# Antibody interface with ribosomal protein bS20

An arginine on the target's C-terminal helix is the landmark of this site, touched by both chains of the starting antibody Fv. The target is bacterial small ribosomal subunit protein bS20. All structures and all gains or losses in binding are computed, and none has been checked by experiment.

Target: MRNRMNKSKMKTVIHKLDEAVAAGSSDEAKEALRKAISVVAKTASKGTIHKKNASRKISRLTKRVNAMTAAA

Starting Fv: VH: QVKLVQSGAEVKKPGASVKVSCKASGYNITYYAMAWVRQAPGQGLEWIGEIYPRNGETNYAQKFQGRATMTADTSTSTVYMELSSLRSEDTAVYYCARRRLIRRAMDVWGQGTTVTVSS VL: DIQMTQSPSSLSASVGDRVTITCQASQDIDDELNWYQQKPGKAPKLLIYYADTLESGVPSRFSGSGSGTDYTFTISSLQPEDIATYYCQQSESDSLTFGGGTKVEIK

Predicted starting complex, target first:
């Protein structure tokens, strides 16, 4: 099932982003965010999720990573 | 081991303020948000708001805007929530909870602080 | 704010029964749905996050499913220690909201 595999890839990259943020590594979190954005965008281009949903997910993930990297 | 320890029970009169503390240990509080949730006797859970200790940014439920103030002291790993203009309806158990930044769940909770507001 | 409608408000079931609790959000929350267990006199405990992901150390008889506005929490075989109130909570918006809770009892 191609759609199940693509959805599972999205969950995996979001999990890795969560791990990087929890470890406190700004560089790892930014790299994980870049990978997550790429996977979400690719999943939308394959039709597994709607483009509006992908844009919303990307915006949400980016905002949440920025909360970690904001200056004190 | 991750732990949140809250200050002790409070008894207040209407119109007063209360400030509850939440001391974190076993993790870096700047990598999470700290949420505050209350529960009135026999009632469900109610989110009050949260603070990002890294930069002091806060987000309050509309109901508490103007009455709740959350602050953090990263040097002591302690977060505070102050609720002003207390009324009898504010009688509740107040919880702090660590909230993850990405998959935003409250994964560690304090023991709760009972606040009783009575004349 | 996103309203969370949780059903039922209470239920009573036998040990070994399958228990199902539902939550409906007033708008699409994109799997940003968590489930908590609260025993009397205790703080809530996270069981499930992101709709279907089991928190570490949580027994596998607990599960979550759903998407969009409709989410389900299941206990596959109710145990005596599962007597508690269960809450859903959405985390899609900046203003987090809880469902009204479901009290689960053994009959």
């Amino acid at each position: 099932m191609r759609n199940r595999m693509n959805k599972s890839k999205m969950k995996t990259v979001i999990h890795k982003l969560d791990e990087a943020v929890a470890a406190g590594s700004s560089d790892e979190a930014k790299e994980a965010l870049r990978k997550a954005i790429s996977v979400v965008a690719k999943t939308a281009s394959k039709g597994t999720i709607h483009k509006k949903n992908a844009s919303r997910k990307i915006s949400r993930l980016t905002k949440r990573v920025n909360a970690m990297t904001a200056a004190a | 081991q991750v732990k949140l320890v809250q200050s002790g029970a409070e008894v207040k009169k209407p119109g007063a303020s209360v400030k509850v503390s939440c001391k974190a240990s076993g993790y870096n509080i700047t990598y999470y948000a700290m949420a505050w949730v209350r529960q009135a006797p026999g009632q469900g859970l109610e989110w009050i708001g949260e603070i990002y200790p890294r930069n002091g940014e806060t987000n309050y439920a509309q109901k508490f805007q103007g009455r709740a103030t959350m602050t953090a002291d990263t040097s002591t790993s302690t977060v505070y929530m102050e609720l002003s203009s207390l009324r009898s309806e504010d009688t509740a158990v107040y919880y702090c909870a660590r909230r993850r930044l990405i998959r935003r769940a409250m994964d560690v909770w304090g023991q709760g602080t009972t606040v009783t507001v009575s004349s | 704010d996103i309203q969370m409608t949780q059903s039922p408000s209470s239920l009573s079931a036998s040990v070994g029964d399958r228990v199902t609790i539902t939550c409906q959000a007033s708008q699409d929350i994109d799997d940003e749905l968590n489930w908590y267990q609260q025993k009397p006199g205790k703080a809530p405990k996270l069981l499930i996050y992101y709709a279907d992901t089991l928190e570490s150390g949580v027994p596998s008889r607990f599960s979550g499913s759903g998407s969009g506005t409709d989410y389900t929490f299941t206990i596959s075989s109710l145990q005596p220690e599962d007597i508690a109130t269960y809450y859903c909570q959405q985390s899609e918006s900046d203003s987090l909201t809880f469902g009204g809770g479901t009290k689960v009892e053994i009959k």

Numbering is sequential along each chain. Antibody residues are marked heavy-chain or light-chain, and all others belong to the target. Each variant is compared with the working design, the best so far.

## CDR-H2 and the base of CDR-H3

Heavy-chain R54G is predicted to bind worse. The CDR-H2 arginine hydrogen-bonds to the backbone of Met68 and Ala70, where the target's helix ends, and rests against Met68. Glycine only grazes Ala71, the pose shifts, and CDR-H3 loses touch with Val21. The arginine probably anchors this edge.

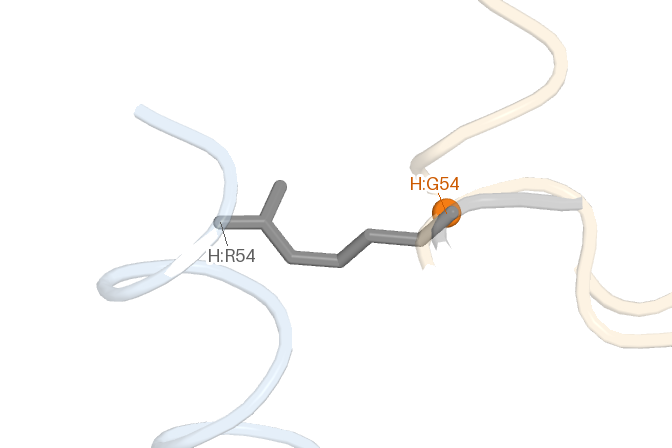
Heavy-chain R54G, with the old binder laid onto the new pose and no target residue near enough to draw; close-ups show old side chains in gray, new ones in orange and target residues in blue. Each close-up shows one of several predicted models, with close polar atoms joined by dashes; some don't hold up in repeat predictions, and the text doesn't count them.

With heavy-chain R99L, the modelled interface improves, and this becomes the working design. Neither side chain at this CDR-H3 position makes steady target contact, although light-chain Tyr50 gains a hydrogen bond to Lys57. The benefit may be indirect, through loop shape or less positive charge near a basic target.

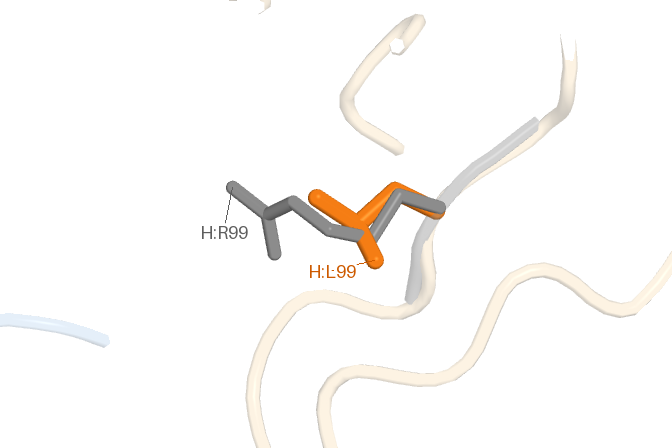
Heavy-chain R99L, with no target residue within drawing range.

## Acidic residues of the light chain

Light-chain D30W reduces predicted binding. In CDR-L1, the aspartate forms salt bridges with Lys57 and Arg60. Tryptophan instead lies against Met10, Val40, Ile49 and Lys57, and the new hydrophobic contact apparently fails to repay the lost charge pairing.

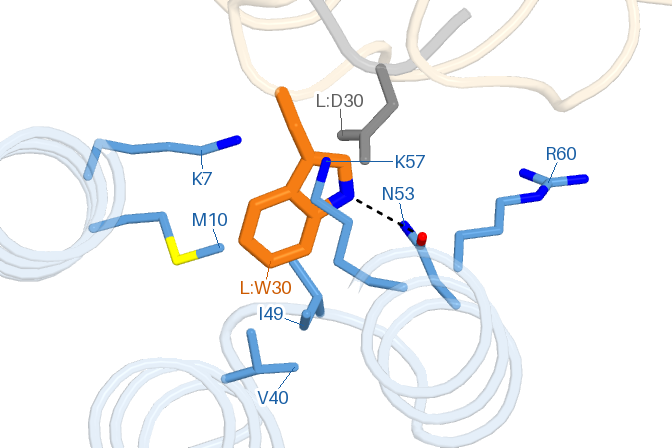
Light-chain D30W among target residues including Met10, Val40, Ile49, Lys57 and Arg60.

The modelled interface deteriorates with light-chain D52Y. This CDR-L2 aspartate pairs with Lys11, which tyrosine merely brushes. Light-chain Asp30 also loses its bridge to Arg60. A carboxylate seems the better partner for the lysine.

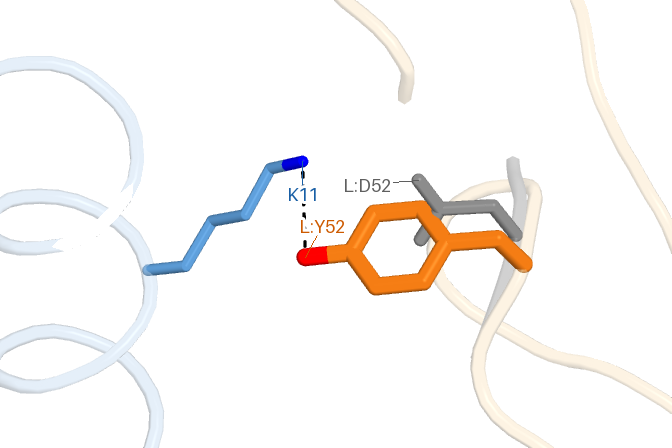
Light-chain D52Y beside target Lys11.

## CDR-H1 and the tip of CDR-H3

Heavy-chain Y31N leaves predicted binding about the same and is not kept. The CDR-H1 tyrosine covers Ala23 and Gly24, while asparagine touches Ala22 and hydrogen-bonds to its backbone. One modest contact appears to substitute for another.

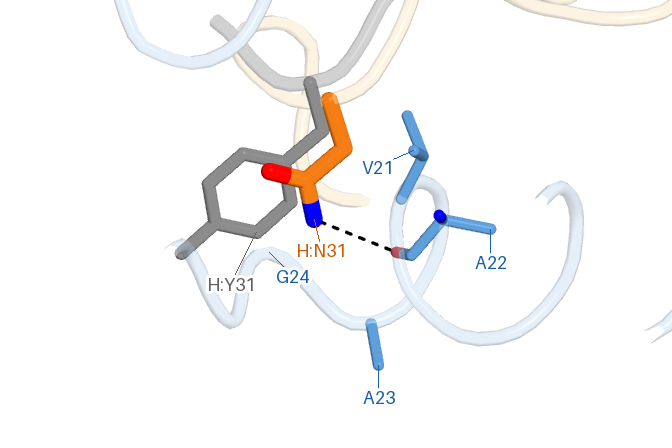
Heavy-chain Y31N near target Val21, Ala22, Ala23 and Gly24.

Heavy-chain R103N is predicted to bind worse. The CDR-H3 arginine reaches along Ile14, hydrogen-bonds to His15 and forms a salt bridge with Asp18. Asparagine retains only Asp18, through neutral contacts, so this acidic spot probably favors both length and positive charge.

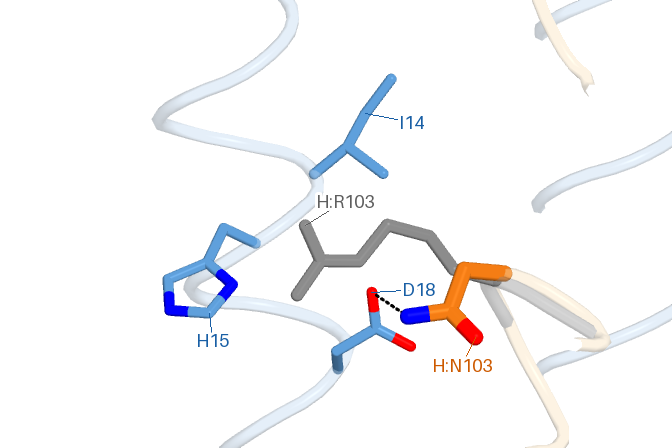
Heavy-chain R103N with target Ile14, His15 and Asp18.

Predicted binding falls sharply with heavy-chain I102L. The isoleucine sits between two target helices, touching Leu17, Asp18, Val21, Arg64 and Val65, and its backbone hydrogen-bonds to Arg64. Leucine moves toward Ile14 and Leu61, giving up Val21, Val65 and that bond. Since the two are isomers, the groove seems to select for shape as well as hydrophobicity.

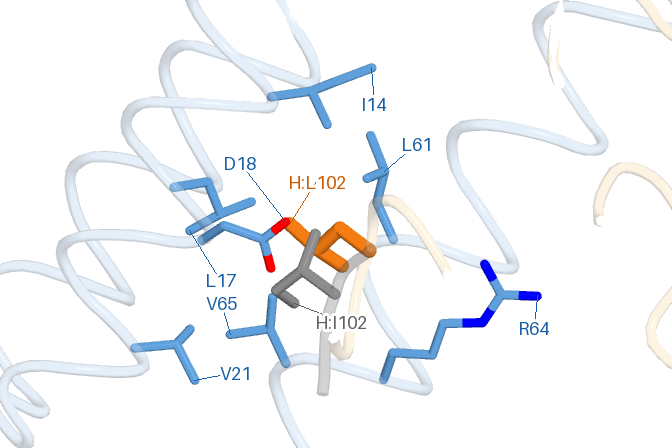
Heavy-chain I102L amid target Ile14, Leu17, Asp18, Val21, Leu61, Arg64 and Val65.

## Along the C-terminal helix

Heavy-chain R104Y + light-chain E92H is predicted to bind worse. In CDR-H3, tyrosine keeps the contact with Arg64 and removes a close pairing of like charges. In CDR-L3, histidine gives up glutamate's salt bridge to Arg60 and leans toward Arg56. Backbone bonds to Arg64 from light-chain position 92 and heavy-chain Ile102 disappear. That may outweigh any relief of repulsion, but neither mutation can be singled out.

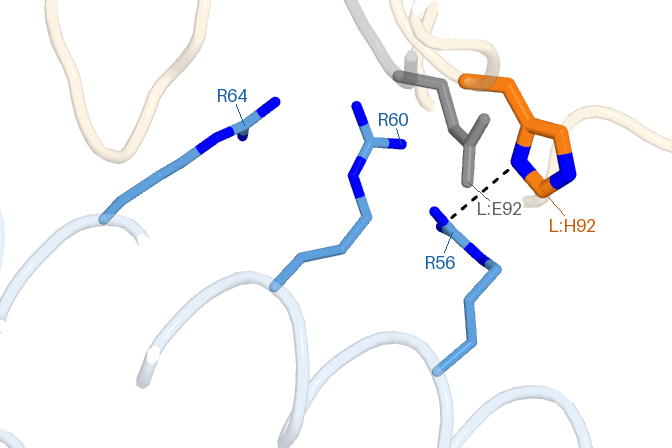
Light-chain E92H beside target Arg56, Arg60 and Arg64.

Heavy-chain R54S lowers predicted binding. Serine hydrogen-bonds to the backbone of Ala67 and touches Ala71, but lacks arginine's bonds to Met68 and Ala70. Like glycine, it is probably too short to hold the helix end in the same way.

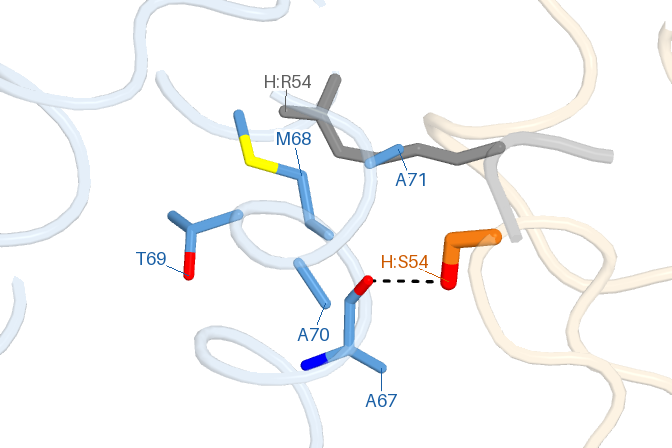
Heavy-chain R54S by target residues Ala67 through Ala71.

Predicted binding is essentially unchanged by light-chain E92L. Leucine loses the salt bridge but still lies against Arg60 and keeps the backbone bond to Arg64. The negative charge here therefore looks dispensable.

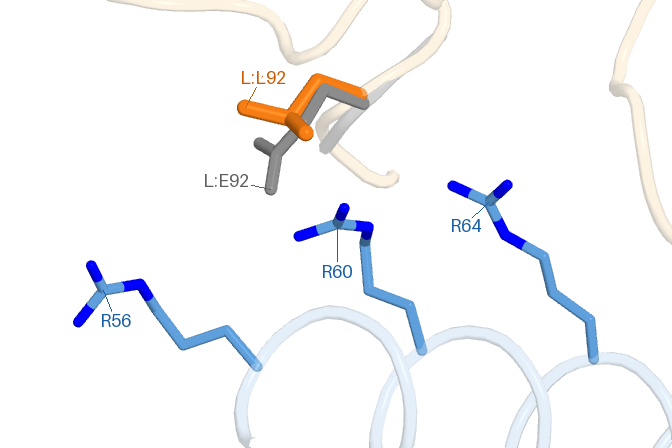
Light-chain E92L with target Arg56, Arg60 and Arg64.

Heavy-chain Y52H also makes little difference to predicted binding. The CDR-H2 tyrosine rests on Ala67, which the smaller histidine hardly reaches, suggesting that this contact contributes little.

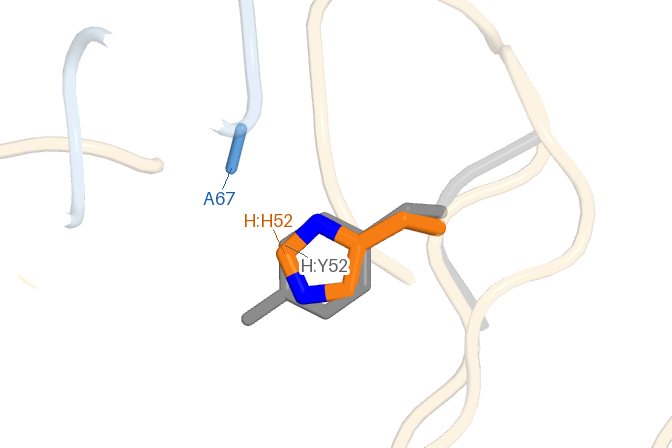
Heavy-chain Y52H next to target Ala67.

For heavy-chain Y31L + light-chain E92D, predicted binding stays level. Leucine keeps Gly24 but loses Ala23. Aspartate forms salt bridges with both Arg56 and Arg60 but drops the backbone bond to Arg64. The mutations may each be neutral or may offset one another.

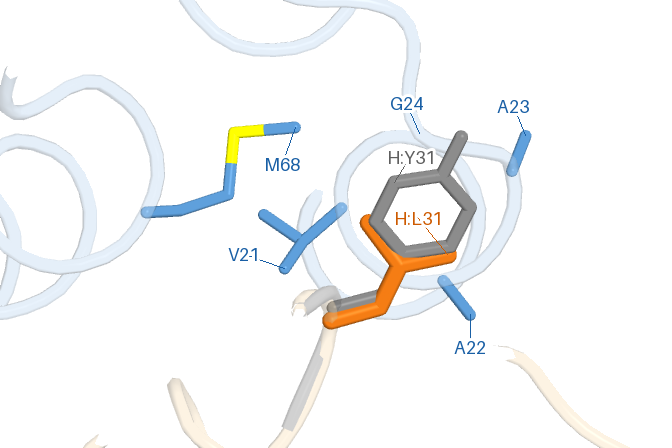
Heavy-chain Y31L near target Val21 through Gly24 and Met68.

Heavy-chain R54K is predicted to bind about as well as the working design. Lysine only skims Ala67, Met68, Ala70 and Ala72, without arginine's hydrogen bonds. Given the glycine and serine results, length or positive charge near the helix end probably matters more than those particular bonds. The working design still carries only heavy-chain R99L.

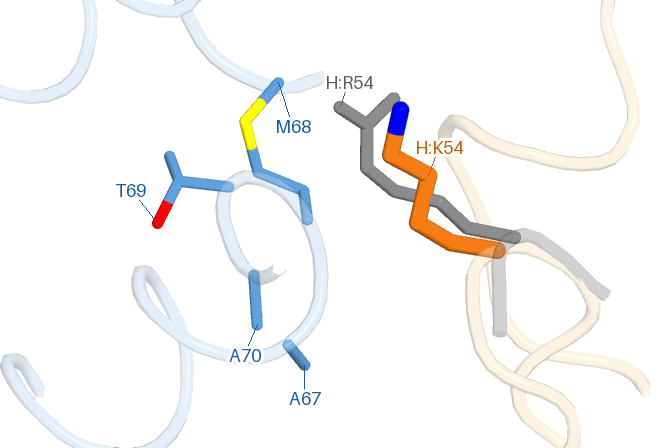
Heavy-chain R54K by target residues Ala67 through Ala70.

## CDR-H3 and the neighboring light-chain loops

Heavy-chain A105L improves predicted binding and joins the working design. Neither alanine nor leucine at this CDR-H3 position touches the target steadily. Elsewhere, heavy-chain Tyr31 and Tyr32 gain contact with Ala22, and heavy-chain Arg100 with Asp18, while contacts with Val65, Met68 and Ala72 are lost. Leucine may reseat the loop, though the contacts alone do not explain the gain.

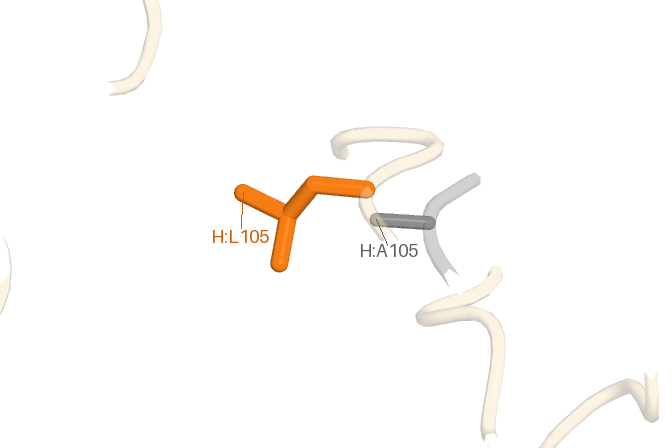
Heavy-chain A105L, with no target residue close enough to show.

Light-chain T53Q + E92Y is predicted to bind better, and both mutations are carried forward. In CDR-L2, glutamine reaches Lys11, where threonine had no steady contact. Tyrosine replaces glutamate's salt bridges to Arg56 and Arg60 by lying against Arg56 and hydrogen-bonding to it, with backbone bonds to both arginines. Light-chain Asp94 picks up a bridge to Arg60. Aromatic rings pair well with arginine, but the credit cannot be divided between the mutations.

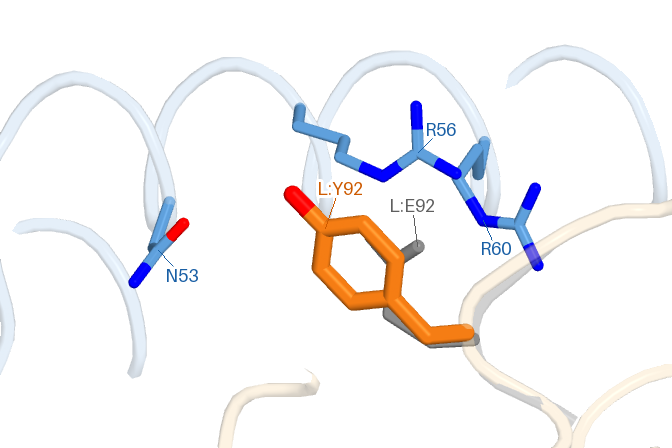
Light-chain E92Y with target Asn53, Arg56 and Arg60.

The modelled interface deteriorates severely with heavy-chain Y31L + I102R. No reliable pose emerges, so new contacts cannot be described. Tyrosine had covered Ala22 through Gly24, and isoleucine had filled the groove. Y31L was tolerated in an earlier pair, making I102R the likelier cause: it would put a long, charged side chain among hydrophobic residues and beside Arg64.

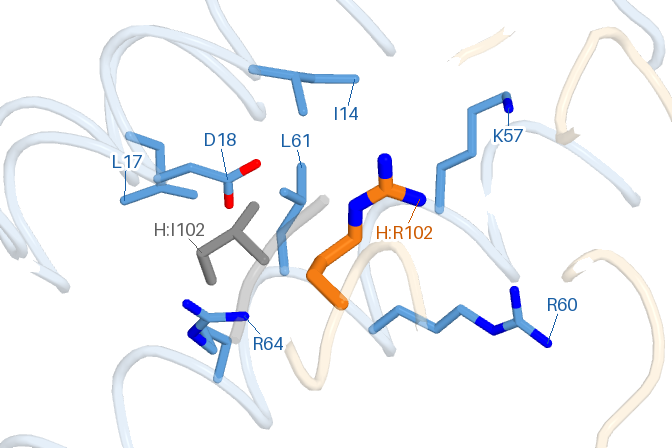
Heavy-chain I102R with target residues including Leu17, Asp18, Leu61 and Arg64.

Light-chain Y92K leaves predicted binding about unchanged and is not adopted. Lysine keeps the backbone bonds to Arg56 and Arg60 and still lies along Arg56, despite their like charges and the loss of tyrosine's side-chain hydrogen bond. The aromatic ring thus seems unnecessary, and this position may work mainly through its backbone.

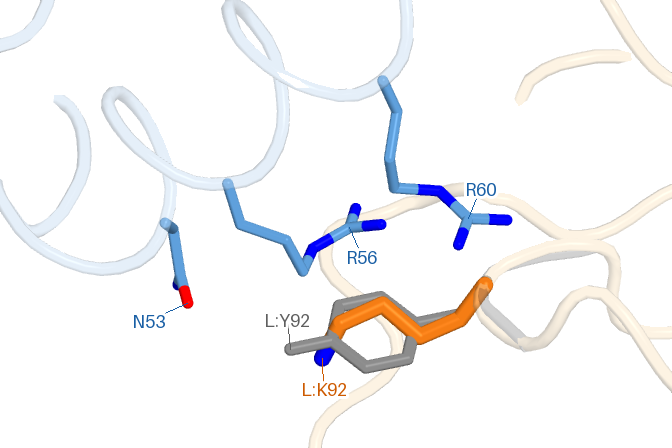
Light-chain Y92K with target Asn53, Arg56 and Arg60.

## The complete interface

The best design combines heavy-chain R99L + A105L with light-chain T53Q + E92Y. It is predicted to bind far better than the starting Fv, and its interface is modelled with confidence.

Best design: VH: QVKLVQSGAEVKKPGASVKVSCKASGYNITYYAMAWVRQAPGQGLEWIGEIYPRNGETNYAQKFQGRATMTADTSTSTVYMELSSLRSEDTAVYYCARLRLIRRLMDVWGQGTTVTVSS VL: DIQMTQSPSSLSASVGDRVTITCQASQDIDDELNWYQQKPGKAPKLLIYYADQLESGVPSRFSGSGSGTDYTFTISSLQPEDIATYYCQQSYSDSLTFGGGTKVEIK

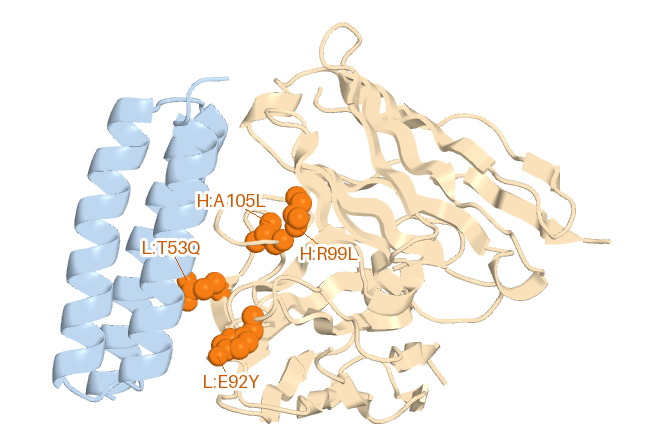
The whole final complex, with the target pale blue, the binder pale orange and side chains that differ from the start as orange spheres.

The predictions favor isoleucine at heavy-chain 102, fitted against Leu17, Val21 and Arg64, and arginine at heavy-chain 103, facing His15 and Asp18. At the helix end, heavy-chain 54 does best with a long, basic side chain. Aspartates at light-chain 30 and 52 suit the basic patch around Lys57 and Lys11. Leucines at heavy-chain 99 and 105 are favored even without steady target contact, as is light-chain Gln53 together with Tyr92. Heavy-chain 31 and 52 and light-chain 92 tolerate the most change.

The predictions argue against reshaping or charging the side chain in the groove, shortening heavy-chain Arg54 or Arg103 to small neutral residues, and trading light-chain Asp30 or Asp52 for aromatic bulk.